A nanobody against a DUF2922 family protein from Eubacterium

The target, a Eubacterium protein of the DUF2922 family or possibly one domain of it: METITTKTLELEFNLTNGDRYTLSLPDYLADLTQEQIETAAAIIVAKKLFVPDGVNLDSLFGFQYVDKIVRKTEV

The starting binder, a nanobody (VHH) of 123 residues: DVQLVESGGGLVQPGGSLRLSCVASGFNFLVVLNGWVRQAPGKGLEWVSYIEIGGNIYYADSVEGRFAISRDNAKNTLYLQMNRLKPEDTAVYYCAKEYIDLSGPPGELRYIAGQGTQVTVSS

Computed backbone of the complex, before any changes:
Amino acid sequence: METITTKTLELEFNLTNGDRYTLSLPDYLADLTQEQIETAAAIIVAKKLFVPDGVNLDSLFGFQYVDKIVRKTEV
Amino acid sequence: DVQLVESGGGLVQPGGSLRLSCVASGFNFLVVLNGWVRQAPGKGLEWVSYIEIGGNIYYADSVEGRFAISRDNAKNTLYLQMNRLKPEDTAVYYCAKEYIDLSGPPGELRYIAGQGTQVTVSS
Repeated sequence: METITTKTLELEFNLTNGDRYTLSLPDYLADLTQEQIETAAAIIVAKKLFVPDGVNLDSLFGFQYVDKIVRKTEV
Repeated sequence: DVQLVESGGGLVQPGGSLRLSCVASGFNFLVVLNGWVRQAPGKGLEWVSYIEIGGNIYYADSVEGRFAISRDNAKNTLYLQMNRLKPEDTAVYYCAKEYIDLSGPPGELRYIAGQGTQVTVSS
């Protein structure tokens, strides 16, 4: 049995068209505060550093930490 | 402070392979763009390959199919696998990052490159 753990930080953005988009950031730096995450998100929006499918980001809706644990058995 | 250290360059015959590494240290930052830039003798800087914040990867036309960029985030290391090397790949290769510096408010978008590693492809 093999166990695989993946840690990601997900930033949820409101798009300018009213939809939402989740940007996944693998292996984010530890010890980021909420203020730091919000600051980073504001820069991503203002500088248009990521434009999913040609639709601009409007604002950060929220963020979450996701820990994925896979327990794999090969036969 | 922030440091980028490249390694893995050297002298190789045409058709050979090299793997470049870039180890980052001192980062308390969100990386927006992470990649490799090269400068051939007497030439300007050229982006070779980079990974964008969404995970999309770019390759220059001259290296696509021969070079492969990858990242080991647990080791904070960026790699460039260079296969089927040609004399025209001879250059100094620099690791470069665009990042959001969060060490103080209000945060800033910054750029950094390492010292470079020489790749020479010659018979």

The site combines a helix (Q36, T39, A40, I43, I44, K47), a strand (L23 to L25) and loops (P26 to A30, L32, L49, F50). At the outset, binder I53 rests against target L23, L25, I44 and F50. Binder I100 and L102 lie along the helix, while binder F27, L30 and N73 meet target L29, L25 and D27, respectively. Binder V32 and L109 share target L49.

All structures and binding outcomes here are computed predictions, with none measured by experiment. Residues are numbered sequentially along each chain, not by an antibody scheme. Each step modifies the baseline, the best design so far.

Step 1. The binder carrying G54S and P106I roughly matches the baseline in predicted binding. Binder position 54 keeps a faint contact with target L23 and loses one with F50, while position 106 gives up its light touch on target T39 and I43. These marginal contacts appear dispensable. Neither substitution is kept.

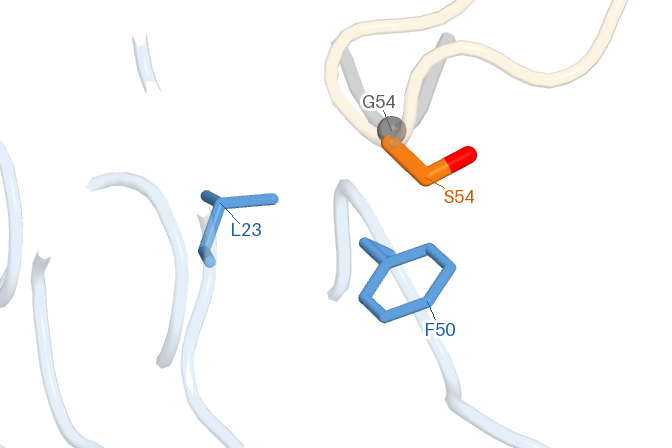
G54S beside target L23 and F50, with the old side chain in gray, the new one in orange and target residues in blue. Throughout, dashed lines are the polar contacts of just the one model drawn; the description keeps to bonds found in a majority of the models.

Step 2. With N28F and I100W in place, predicted binding is far weaker than for the baseline. Binder I100 had packed against target A40 and I43, and N28 had grazed target L29, L32 and Q36. The variant cannot be placed reliably on the target and is dropped. Tryptophan may be too bulky against the helix, although N28F could contribute.

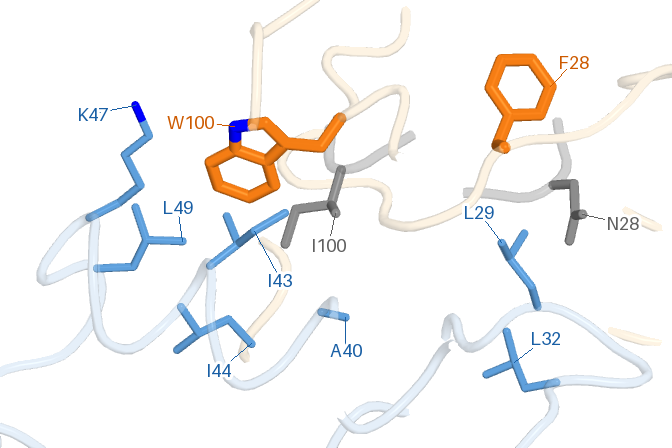
I100W and N28F with target L29, L32, A40, I43 and nearby residues.

Step 3. The variant with F27L and V32F is modelled as a compromised binder and is set aside. In the baseline, binder F27 lies against target L29, and binder V32 against target L49. No trustworthy pose remains afterward. Both replacements are hydrophobic, which suggests that size or shape matters at one or both positions.

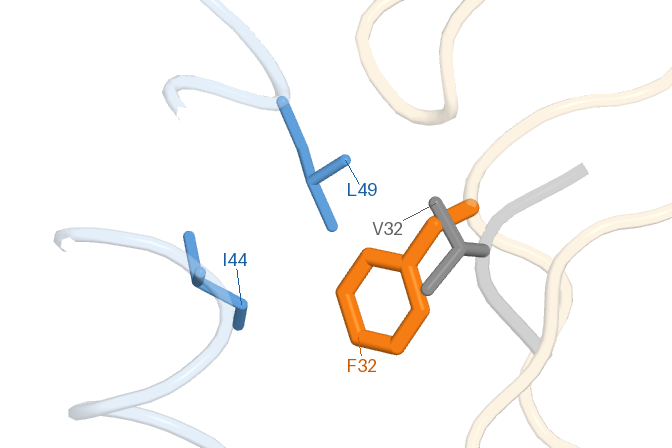
V32F beside target I44 and L49.

Step 4. V32K with P106V is estimated to leave binding essentially unchanged. Binder K32 still packs against target L49, plausibly through the hydrocarbon stem of lysine. Position 106 again loses its slight contact with the helix, and binder L30 gains packing against target A40. The baseline stands.

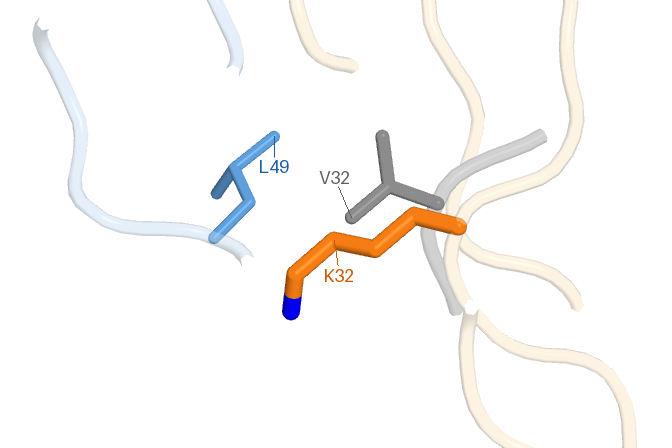
V32K beside target L49.

Step 5. Built from the baseline, the variant with I100D and L102W is predicted to be much the weaker binder. Binder I100 had covered target A40 and I43, while L102 had packed against target Q36, T39 and A40 and formed a backbone hydrogen bond to Q36. No dependable pose emerges. Burying a carboxylate and fitting an indole are both plausible costs, and the pair is discarded.

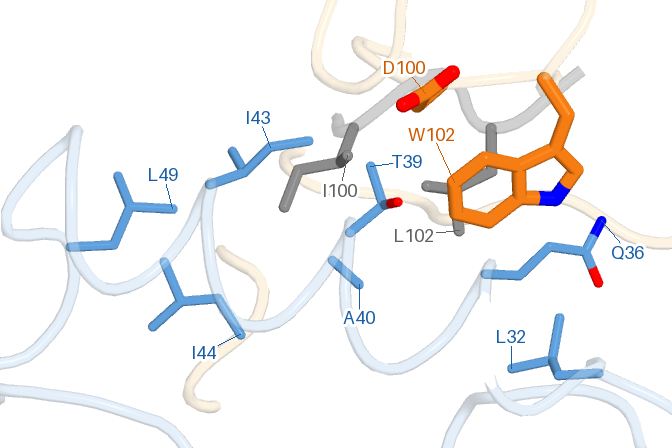
L102W and I100D with target Q36, T39, A40, I43 and their neighbours.

Step 6. With F29V and G54Y, computed binding comes out weaker, so the baseline stays. Binder F29 had only brushed target L29, as G54 had target L23 and F50. The variant's placement is uncertain, and such faint original contacts do not explain the loss.

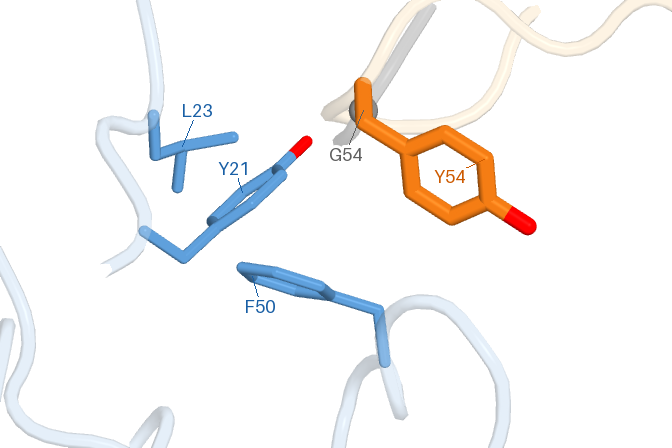
G54Y beside target Y21, L23 and F50.

Step 7. The binder carrying F29Y and G54N is predicted to outperform the baseline. Binder Y29 now packs against target L29, which phenylalanine only grazed, and N54 lightly touches target Y21 and L23. Binder N28 also gains a hydrogen bond to target Q36. Better seating of the loop bearing N28 and Y29 is a reasonable inference, though neither substitution can be credited alone. Both enter the baseline.

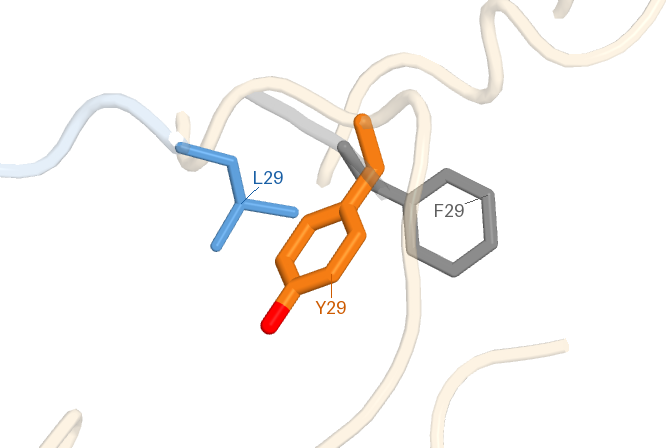
Binder F29Y beside target L29.

Step 8. With L30Q and N54Q in place, binding is expected to be far weaker than for the new baseline. Binder L30 had packed against target L25, whereas N54 had only skimmed target Y21 and L23. The variant has no reliable pose and is dropped. A polar amide may be a poor partner for the target leucine, but the longer side chain at 54 is not excluded as a cause.

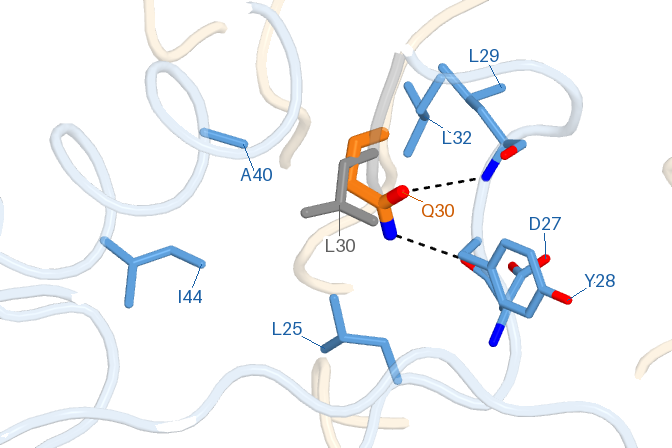
L30Q with target L25, Y28, L32, A40, I44 and nearby residues.

Step 9. The variant with N54D and G107N behaves in the prediction as a poorer binder and is not retained. Binder D54 keeps the faint contacts of asparagine, and N107 packs against target T39, which glycine had brushed. Binder N73, however, trades its hydrogen bond to the backbone of target P26 for simple packing. That loss may outweigh the added contact.

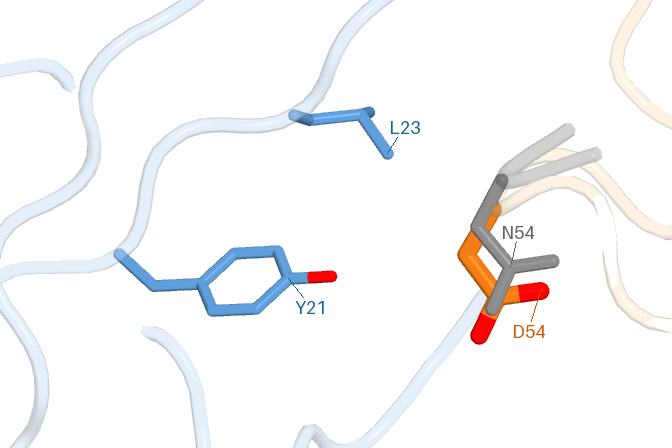
N54D beside target Y21 and L23.

Step 10. Y29E with E108Y is estimated to diminish binding. Binder E29 only grazes target L29, where tyrosine had packed, and position 108 remains marginal at target I43. Hydrogen bonds from binder N28 to target Q36 and from binder N73 to the target P26 backbone disappear. The ring at 29 may help hold these groups in place, though its effect is not isolated. The baseline is unchanged.

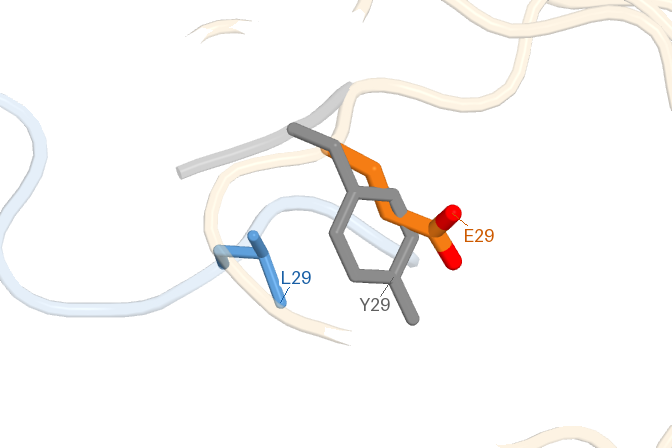
Binder Y29E beside target L29.

Step 11. The variant with G104S and G107P is predicted to be weaker than the baseline from which it is built. Binder position 104 has no lasting target contact before or after. P107 packs against target T39, but binder L102 loses its own packing there, and the bond from binder N28 to target Q36 is gone. Replacing flexible glycines may distort this loop, and neither substitution is kept.

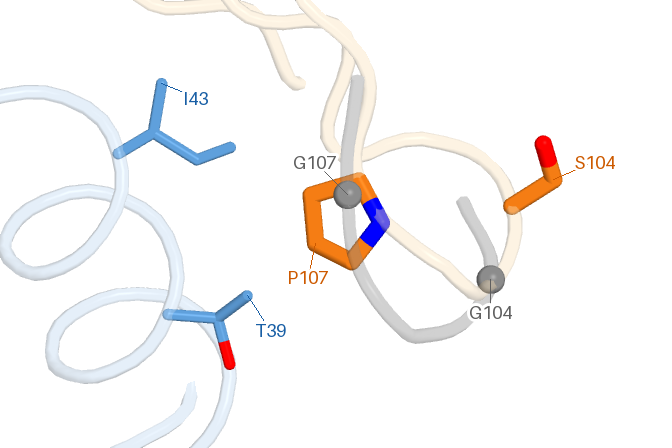
G107P and G104S with target T39 and I43.

Step 12. With I53F and G107L, modelled binding comes out far weaker. Binder I53 had nestled among target L23, L25, I44 and F50, while G107 had only skirted the helix. No credible pose is found, and the pair is dropped. A rigid ring may fit poorly where branched isoleucine sat, and losing the glycine may add to the cost.

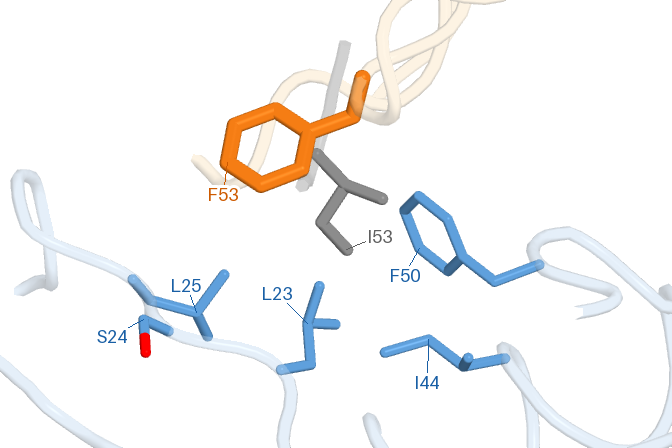
I53F with target L23, S24, L25, I44 and F50.

Step 13. The binder carrying N54Y and L102I falls far short of the baseline in predicted binding. Binder L102 had fitted against target L32, Q36, T39 and A40, with its backbone bonded to Q36, while N54 was peripheral. The variant has no settled pose and is discarded. Isoleucine branches nearer the backbone and could upset that fit, but tyrosine at 54 also accompanies the loss in step 6.

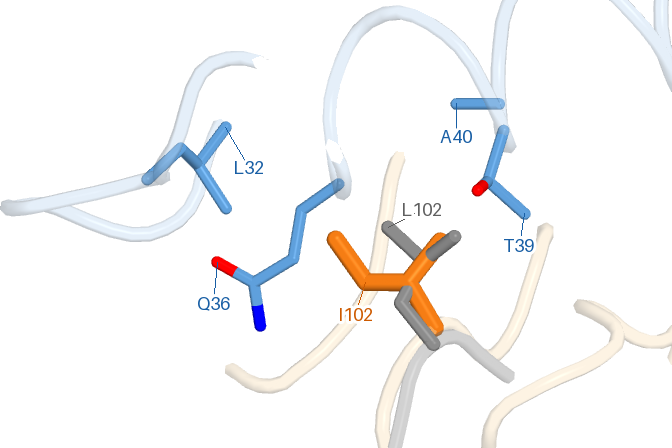
L102I with target L32, Q36, T39 and A40.

Step 14. With I100V and L102Y in place, computed binding is far weaker, and the baseline stands. Binder I100 had covered target A40, I43 and I44, next to the patch held by L102. The new arrangement is too uncertain to read. Valine may underfill one part of the helix surface, tyrosine may overfill the other, or both.

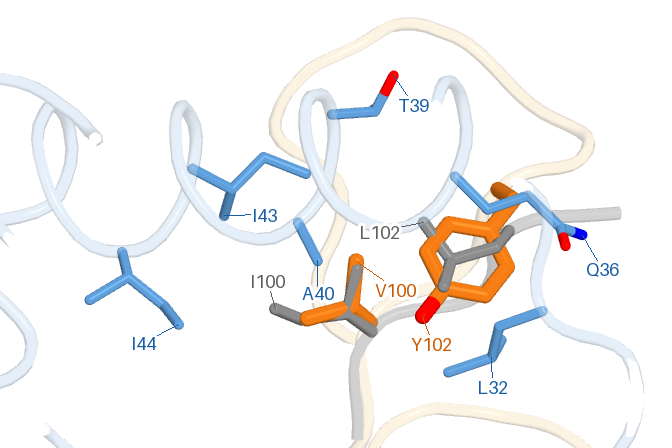
L102Y and I100V with target L32, Q36, T39, A40, I43 and I44.

Step 15. The variant with G26I and L30W is modelled as a severely compromised binder. Binder G26 had scarcely reached target L29, and binder L30 had rested on target L25. The variant cannot be positioned with confidence and is set aside. Both substitutions add bulk to the same loop, so crowding or altered loop shape is plausible.

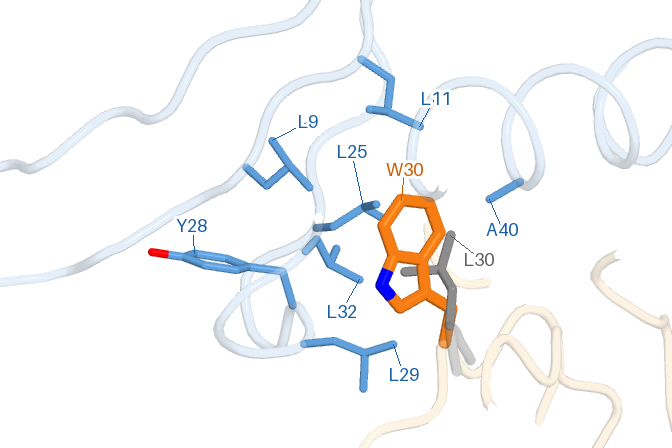
L30W with target L9, L11, L25, Y28 and nearby residues.

Step 16. L30Y with L102V is estimated to diminish binding sharply. The binder leucines had engaged target L25 and the patch around target Q36, respectively, and no reliable pose survives their replacement. Either could be responsible, since every step that alters one of them fares badly. Both leucines stay.

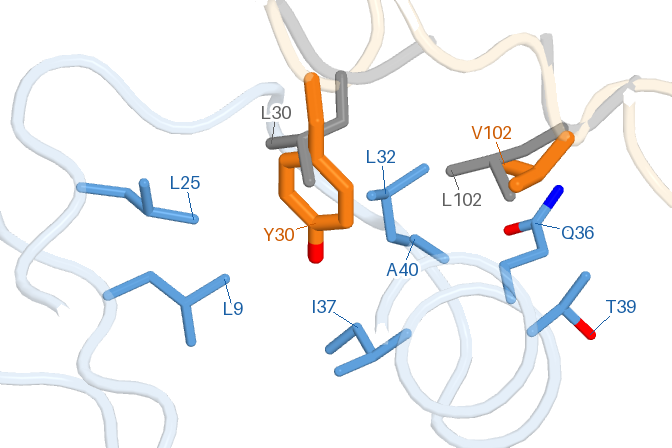
L102V and L30Y with target L25, L32, Q36, T39, A40 and their neighbours.

Step 17. Made from the baseline, the variant with V32A and G107D is the weaker predicted binder and is dropped. Binder A32 still meets target L49, D107 grazes only target I43, and P106 gains packing against target T39. Elsewhere, binder N28 loses its bond to target Q36, and binder Y29 and R71 lose their packing against target L29 and D27, respectively. These scattered losses suggest a shift in how the nanobody sits.

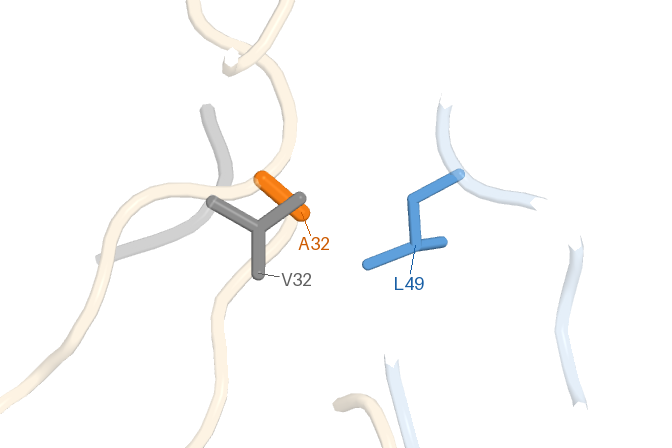
V32A beside target L49.

Step 18. With V31L and N34D, predicted binding comes out far stronger, and both enter the baseline. Binder V31 had packed against target D27, which L31 only brushes. N34 had lightly touched the same residue, and D34 makes no steady target contact. The contacts do not explain the gain, which might arise indirectly within the nanobody from either substitution or both.

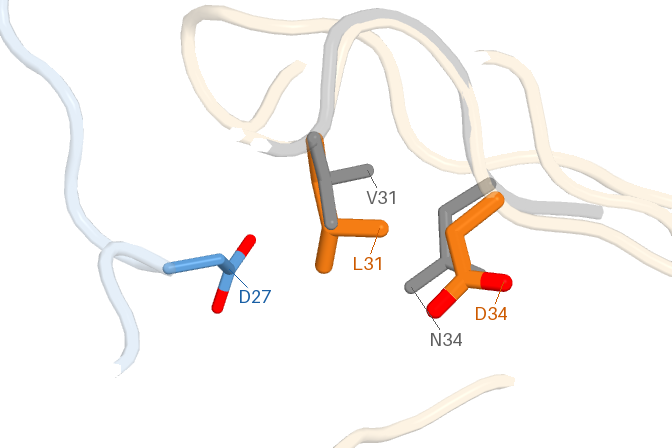
V31L and N34D with target D27.

Step 19. The binder carrying G107A and L109P is predicted to underperform the baseline by a wide margin. Binder L109 had packed against target L49, and G107 had grazed target T39 and I43. No dependable pose remains. Proline removes leucine's reach and restricts the backbone, which may account for the loss, although G107A could share in it. Neither is kept.

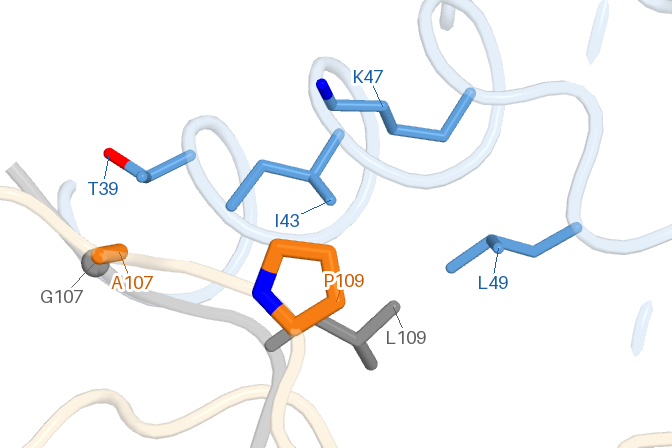
L109P and G107A with target T39, I43, K47 and L49.

The best design overall carries F29Y, V31L, N34D and G54N: DVQLVESGGGLVQPGGSLRLSCVASGFNYLLVLDGWVRQAPGKGLEWVSYIEINGNIYYADSVEGRFAISRDNAKNTLYLQMNRLKPEDTAVYYCAKEYIDLSGPPGELRYIAGQGTQVTVSS

Its predicted binding is far better than that of the starting nanobody, and its interface is modelled with moderate confidence.

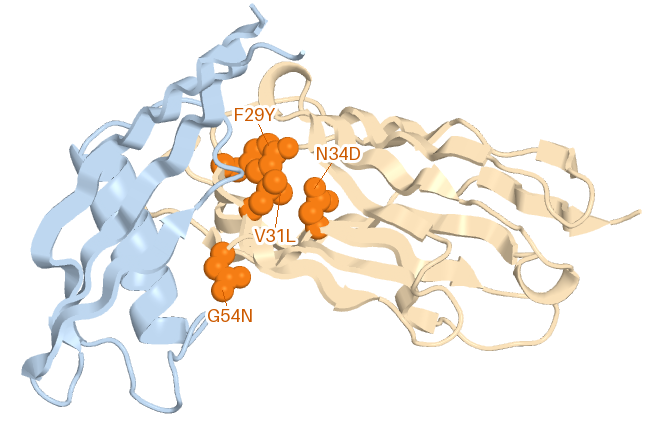
The whole final complex, with the target in pale blue, the binder in pale orange and side chains that differ from the start as orange spheres.

The predictions favor a binder that covers this target's hydrophobic surface with medium-sized aliphatic side chains. Binder L30 lies on target L25, I53 on target L25, I44 and F50, and I100 on target A40, I43, I44 and L49. Binder L102 fits against target L32, Q36, T39 and A40, with a backbone hydrogen bond to Q36. Binder L109 and V32 cover target L49, and lysine appears tolerated at 32.

Around that core, the favored design sets aromatic F27 and Y29, together with N76, against target L29. Binder N73 hydrogen-bonds to target D27 and the P26 backbone, R71 packs against target D27, and the compact, neutral N54 rests on target F50. Binder L31 and D34 are favored as a pair despite having little direct contact.

The predictions argue against aromatic bulk at binder positions 30, 53, 100 and 102, polar groups at 30 and 100, and proline at 109. Even conservative substitutions at 100 and 102 accompany large predicted losses, and every variant that replaces G107 fares worse. Because all substitutions come in pairs, these cautions are inferences about the individual positions.